# Pairing a nanobody loop with an exposed strand

An exposed β-strand poses a double chemical problem. Its backbone needs hydrogen-bond partners at precise spacings, while the nonpolar side chains around it need covering without burying nearby charges. Here the strand belongs to a UPF0033 domain-containing protein from Syntrophobacteraceae, and the binder is a nanobody (VHH). All structures and binding effects below, however plausible, are predictions rather than measurements.

Target sequence: MQADKKLDLCGVLAPYCLLMCKSELAYMEPEAILEVHLRDPQTIEDLLTILDRSGETVLAQLQGEDHTCLWILKGKSKRPHAAASPGM

Starting nanobody: QVQLQESGGGLVQAGGSLRLSCTVSGRTSSNYATGWFRQAAGKGREFVAAMRWSDGRTYHTDSVKGRFTISKDSAKNTMYLQMNSLKPEDTAVYYCAHGRVRGNVFIIDENANWGQGTQVTVSS

Residues are numbered sequentially along each chain, not by an antibody scheme. Initially, the binder's CDR3 loop runs along the target strand: N104 and F106 pair with the backbone of target V58, I108 with that of target Q61, and E110 hydrogen-bonds to the backbone of target Q63. Binder framework residues F37, R45 and W114 surround target L62, while F47 covers target I33, L59 and W71. In CDR2, binder Y59 rests on target L59 and L73, and binder R57 forms a salt bridge with target E31.

Every mutation is in the binder. Each variant is built from and compared with the reference, the best design so far.

## Variant 1

Swapping in R52->A/N104->D/D109->P is predicted to leave a much weaker binder. No reliable complex emerges. Binder R52 (CDR2) has no steady contact to lose, and D109 only grazes the target, but N104 hydrogen-bonds with target D52. An aspartate there may repel that acid, and proline removes a backbone donor from CDR3. The effects cannot be separated.

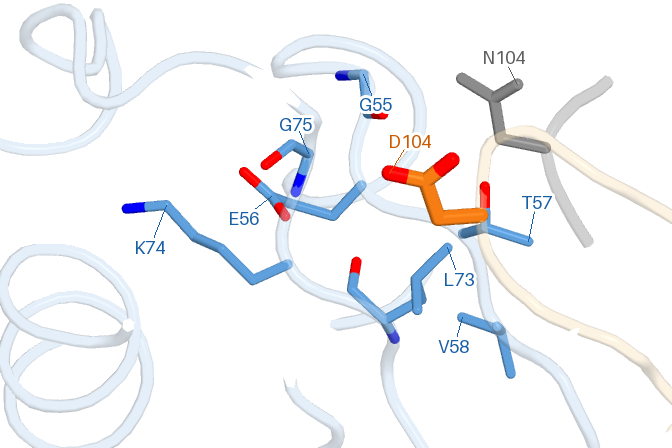
N104->D laid onto the reference pose near target G55 to V58, with the old side chain gray, the new one orange and target residues blue. In every panel, a dashed line is a polar contact in that particular model; the text counts only contacts that most of the models share.

## Variant 2

The binder with F106->L/I108->F/E110->D is a far weaker predicted hit than the reference. All three original residues line the target strand between T57 and Q63, and the model cannot place the variant with confidence. Reshaping so much of the pairing segment at once may spoil its fit.

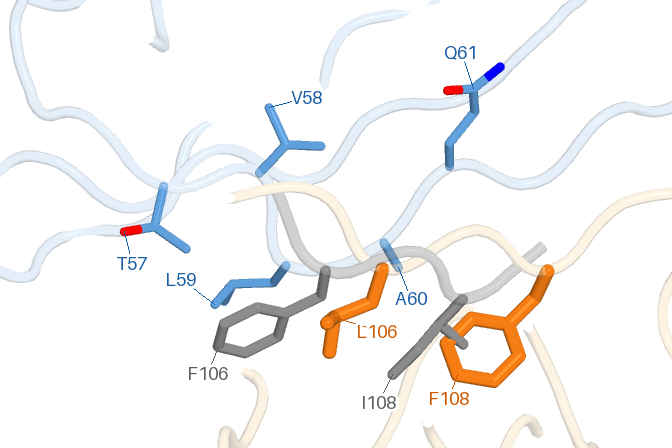
F106->L and I108->F beside target T57 to Q61.

## Variant 3

The computed verdict on G103->R is that binding worsens. The CDR3 glycine only brushes target D52, whereas arginine forms a salt bridge with target E45 and a hydrogen bond with target T49. However, the pose shifts, and binder F47 leaves target I33. The new polar contacts apparently do not repay the rearrangement.

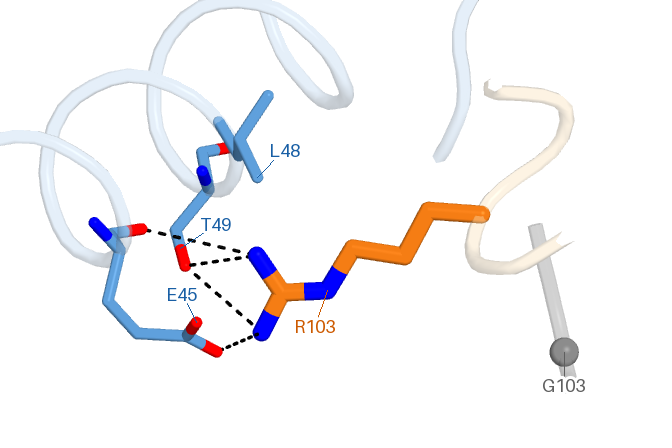
G103->R near target E45, L48 and T49, with the old binder laid onto the new pose.

## Variant 4

It would seem from the prediction that N104->R leaves affinity higher. Arginine keeps the backbone pairing with target V58 and gives up asparagine's hydrogen bonds with target D52. It instead lies along the target's G55 and E56 loop, hydrogen-bonding to the G55 backbone. A long, positive donor plausibly suits this acidic corner, although no salt bridge appears. This variant becomes the reference.

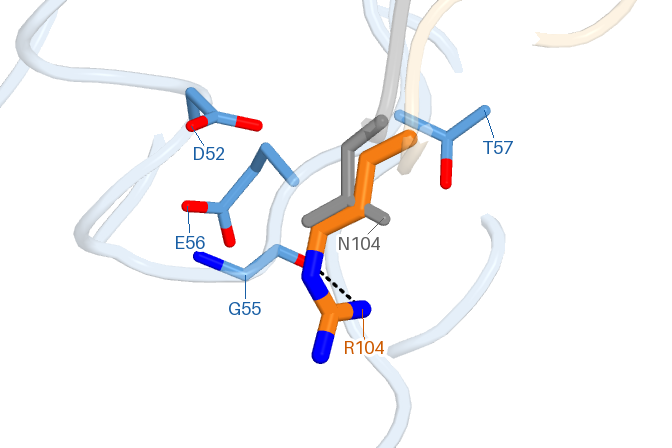
N104->R beside target D52, G55, E56 and T57.

## Variant 5

Introducing D109->E is expected to weaken binding greatly. The aspartate makes only glancing contact with target Q61 and L62, yet lengthening it by one methylene leaves no dependable pose. The contacts do not explain this sensitivity.

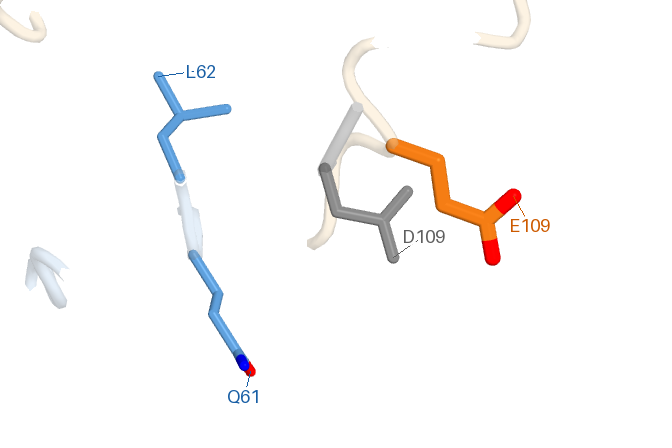
D109->E laid onto the reference pose near target Q61 and L62.

## Variant 6

With R104->N/I107->F/D109->E, the modelled hit is far weaker than the reference. Binder 107, previously without a steady contact, now pairs with the backbone of target L59 and Q61, while E109 engages target Q61 to Q63. But N104 lacks arginine's hold on target G55, the pose moves, and binder R57 loses its salt bridge. These losses may outweigh the new pairing.

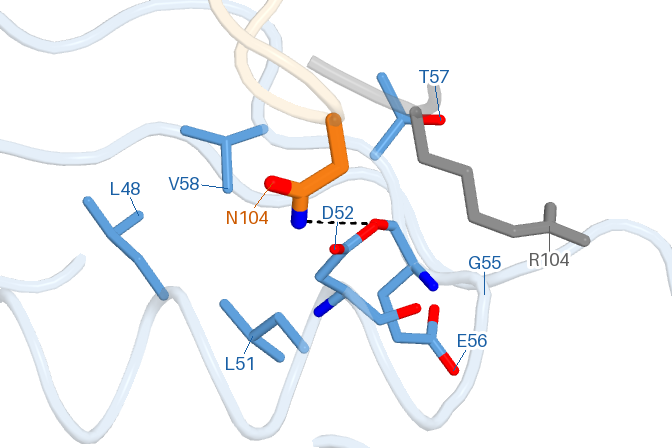
R104->N among target L48, D52 and G55 to V58.

## Variant 7

For Y59->V/F106->V/E110->W, predicted binding worsens sharply. The complex cannot be modelled reliably. Valines replace both aromatic rings that cover target L59, and tryptophan replaces the acid that hydrogen-bonds to target Q63. Any of these could contribute.

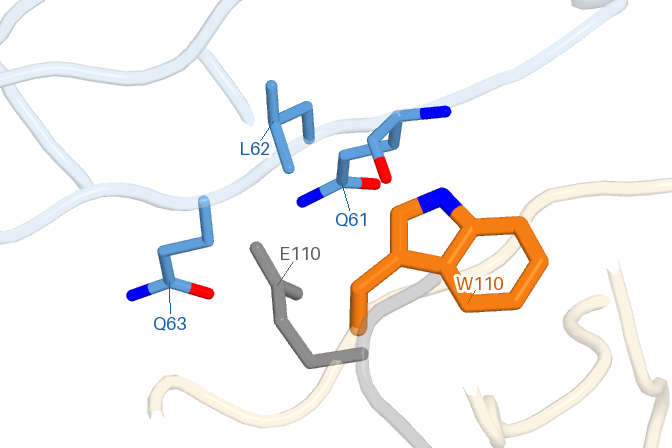
E110->W beside target Q61, L62 and Q63.

## Variant 8

R57->K/F106->Y/D109->I appears to leave computed affinity much lower. Lysine fails to keep the salt bridge with target E31, and Y106 only skims target V58, losing the backbone pairing. I109 gains a backbone bond to target Q61, but in the displaced pose binder F37 and R45 leave target L62. Several anchors thus fail together.

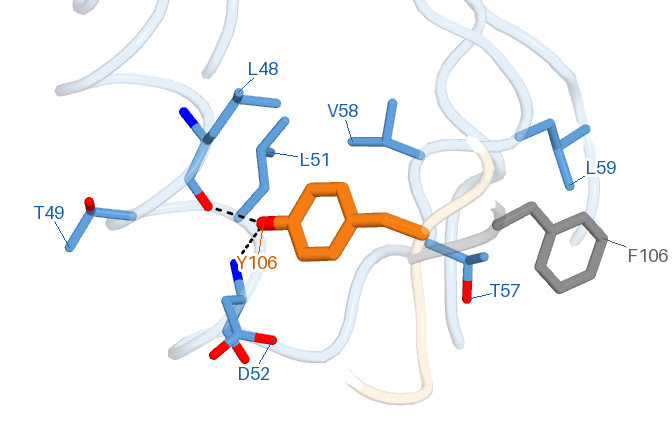
F106->Y among target L48, D52 and T57 to L59.

## Variant 9

Swapping in E110->F is predicted to give a much weaker binder. Glutamate lies against target L62 and Q63 and hydrogen-bonds to the Q63 backbone, whereas the variant finds no convincing pose. A phenyl ring cannot replace a carboxylate as an acceptor, which suggests that this end of the strand needs a polar partner.

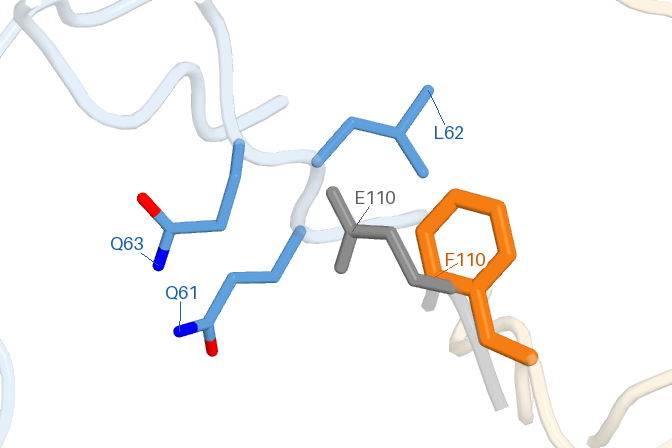
E110->F laid onto the reference pose near target Q61 to Q63.

## Variant 10

The binder with R104->Y is a far weaker hit in the model. Tyrosine merely grazes target V58 and L59, giving up both the G55 hydrogen bond and the V58 pairing, and the binder shifts. Size alone therefore seems not to explain arginine's advantage; flexibility and charge may matter.

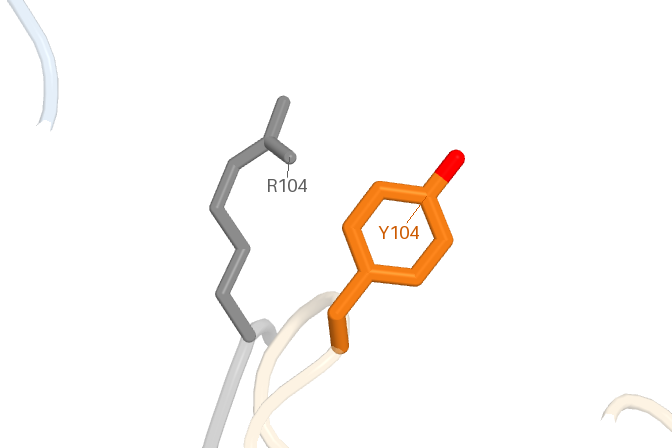
R104->Y, with the old binder laid onto the new pose and no target residue close enough to draw.

## Variant 11

The predicted verdict on F106->K/D109->N/E110->Y is much poorer binding. K106 scarcely reaches target T57 and V58, N109 remains peripheral, and Y110 has no steady contact. Even the unchanged binder R104 loses its pairing with target V58. The loop seems to peel away when both a nonpolar contact and a polar anchor are replaced.

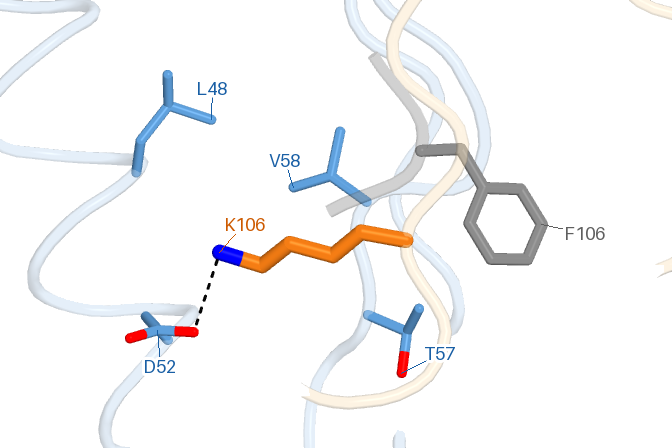
F106->K near target L48, D52, T57 and V58, with the old binder laid onto the new pose.

## Variant 12

It would seem that R57->T/Y59->A/E110->Q leaves predicted affinity far lower. No trustworthy pose remains. The CDR2 mutations remove the charge facing target E31 and the ring over target L59 and L73, while glutamine neutralizes the acid beside target Q63. Their individual costs are unknown.

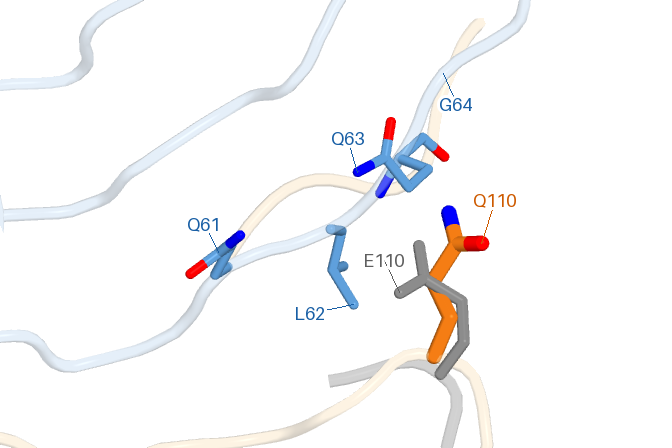
E110->Q laid onto the reference pose near target Q61 to G64.

## Variant 13

Introducing F106->L/I107->F/D109->E is expected to make a stronger binder. L106 keeps the pairing with target V58 and the contact with L59, though not with T57. F107, replacing a residue with no steady contact, pairs with target L59 and Q61 and covers A60. E109 goes from grazing the strand to pairing with target Q61, touching L62 and hydrogen-bonding to the Q63 backbone.

In effect the register slips by one residue, with binder 107 and 109 assuming the roles of 108 and 110. The more continuous pairing plausibly outweighs the lost bonds from binder D62 to the backbone of target A3 and D4.

Context matters: D109->E alone is unfavorable, and variant 6 carries both F107 and E109 but has N104 and F106. No single mutation can claim the gain. All three join R104 in the new reference.

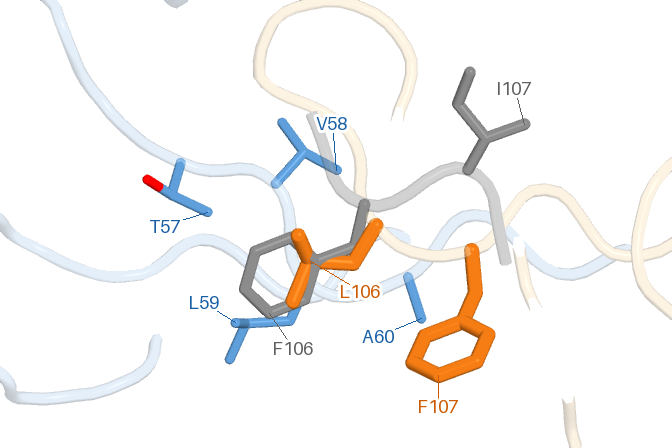
F106->L and I107->F along target T57 to A60.

## Variant 14

With V105->L, the predicted hit is comparable to the reference. Either CDR3 side chain rests on target V58, and the extra carbon finds no new partner. The reference keeps valine.

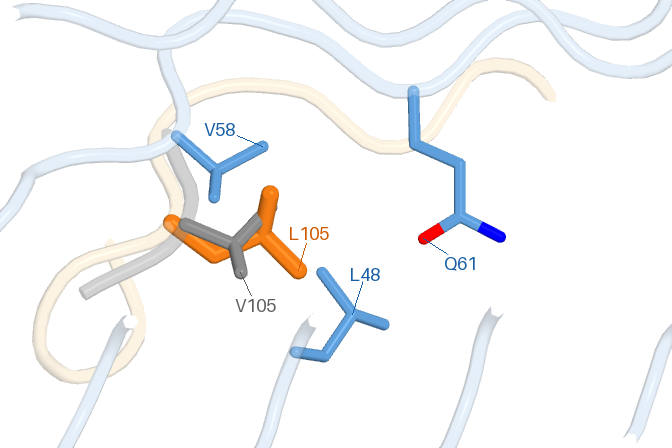
V105->L near target L48, V58 and Q61.

## Variant 15

For S54->G, computed binding worsens greatly. Neither residue at this CDR2 position makes a steady target contact, so the interface offers no explanation. Glycine might loosen the loop that presents binder R57 and Y59, but this is conjecture.

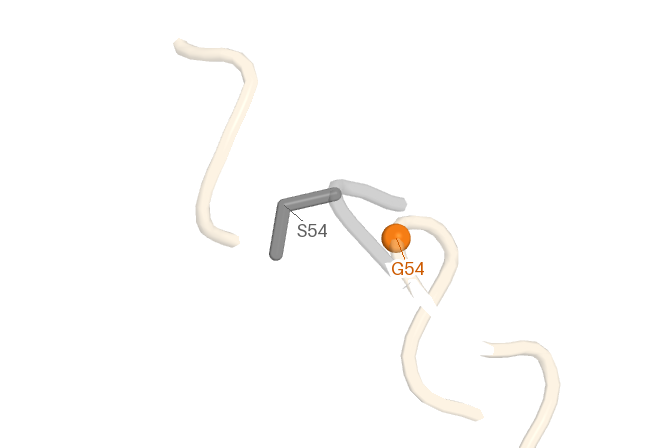
S54->G, with no target residue close enough to draw.

## Variant 16

E109->M appears to leave modelled affinity much lower. Methionine retains the backbone pairing with target Q61 but loses the L62 contact and the hydrogen bond to Q63. Binder F37 also leaves target L62. In this register the carboxylate seems to secure the end of the strand, which a thioether of similar length cannot do.

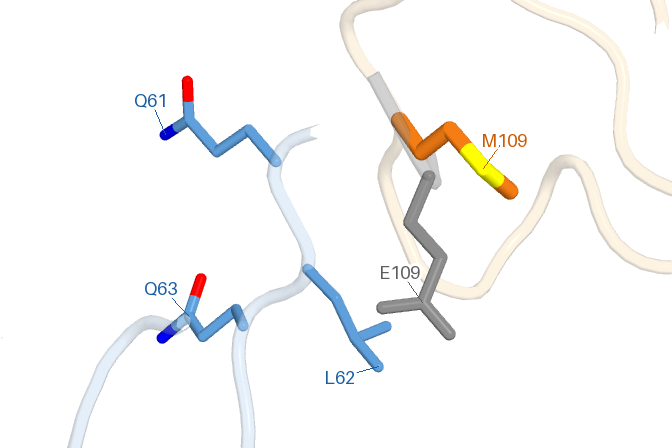
E109->M beside target Q61, L62 and Q63.

## Variant 17

Swapping in Y59->W/L106->I/E109->I is predicted to leave a far weaker binder. W59 still covers target L59 and L73, and I106 keeps its pairing while adding contact with target T57. I109 holds target Q61 and L62 but not Q63, and binder F37 leaves target A60 and L62. The resemblance to variant 16 points toward position 109, without clearing the other mutations.

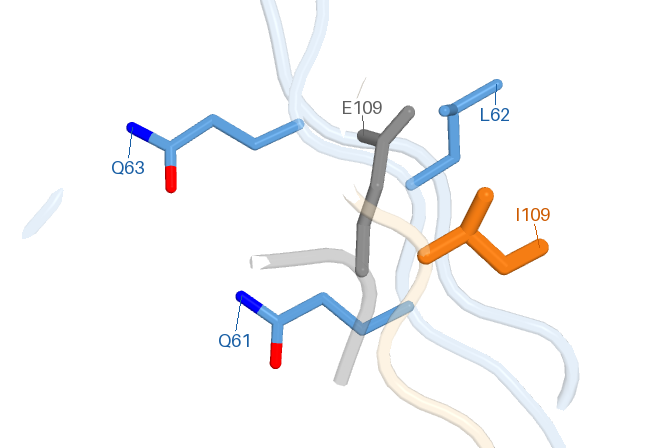
E109->I beside target Q61, L62 and Q63.

## Variant 18

The binder with L106->H is a much weaker predicted hit. Histidine preserves the pairing with target V58 but touches T57 instead of L59, and binder R57 loses its salt bridge. A polar ring is probably a poor cover for the target's leucine.

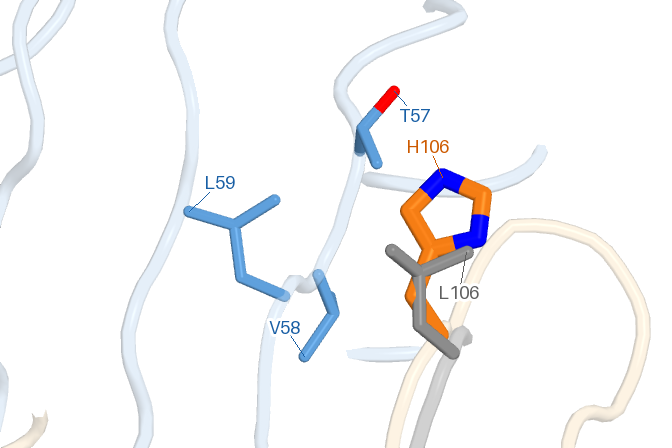
L106->H beside target T57, V58 and L59.

## Variant 19

The computed verdict on R57->K/Y59->N/L106->R is far poorer binding. The model settles on no credible complex. Both binder side chains replaced over target L59 become strongly polar, and the partner of target E31 is shortened. The result is consistent with a need for nonpolar cover, though no mutation is isolated.

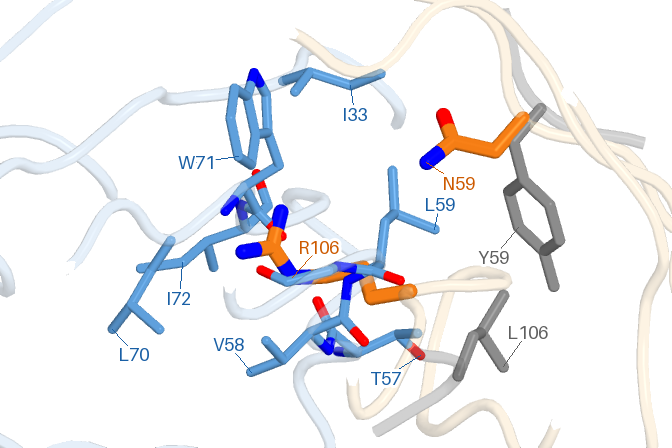
L106->R and Y59->N laid onto the reference pose near target I33, T57 to A60 and W71.

## What this target wants

The best design is variant 13, which carries N104->R/F106->L/I107->F/D109->E relative to the start. It is predicted to bind far better than the starting nanobody, with a confidently modelled interface.

Final nanobody: QVQLQESGGGLVQAGGSLRLSCTVSGRTSSNYATGWFRQAAGKGREFVAAMRWSDGRTYHTDSVKGRFTISKDSAKNTMYLQMNSLKPEDTAVYYCAHGRVRGRVLFIEENANWGQGTQVTVSS

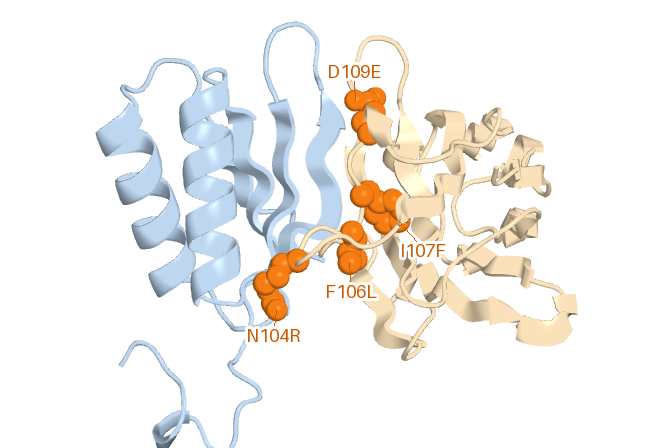
The whole final complex, with the target pale blue, the binder pale orange and side chains that differ from the start as orange spheres.

The predictions favor a CDR3 that pairs closely with target V58 to Q61 and has a polar anchor at each end. At binder 104 they favor arginine, reaching the target's G55 and E56 loop. At binder 109 they favor glutamate, bonding to the target Q63 backbone, but only in the company of R104, L106 and F107. Between these anchors the preferred side chains are nonpolar: valine or leucine at 105 against target V58, leucine at 106 against L59, and phenylalanine at 107 over A60.

Around this core, the favored design keeps binder R57 opposite target E31, binder Y59 and F47 over target L59, and binder F37, R45 and W114 around target L62. The predictions argue against polar side chains at binder 106, tyrosine at 104, arginine at 103, glycine at 54, and a nonpolar replacement for whichever glutamate meets target Q63. They also discourage adding contacts that displace the binder from its existing anchors.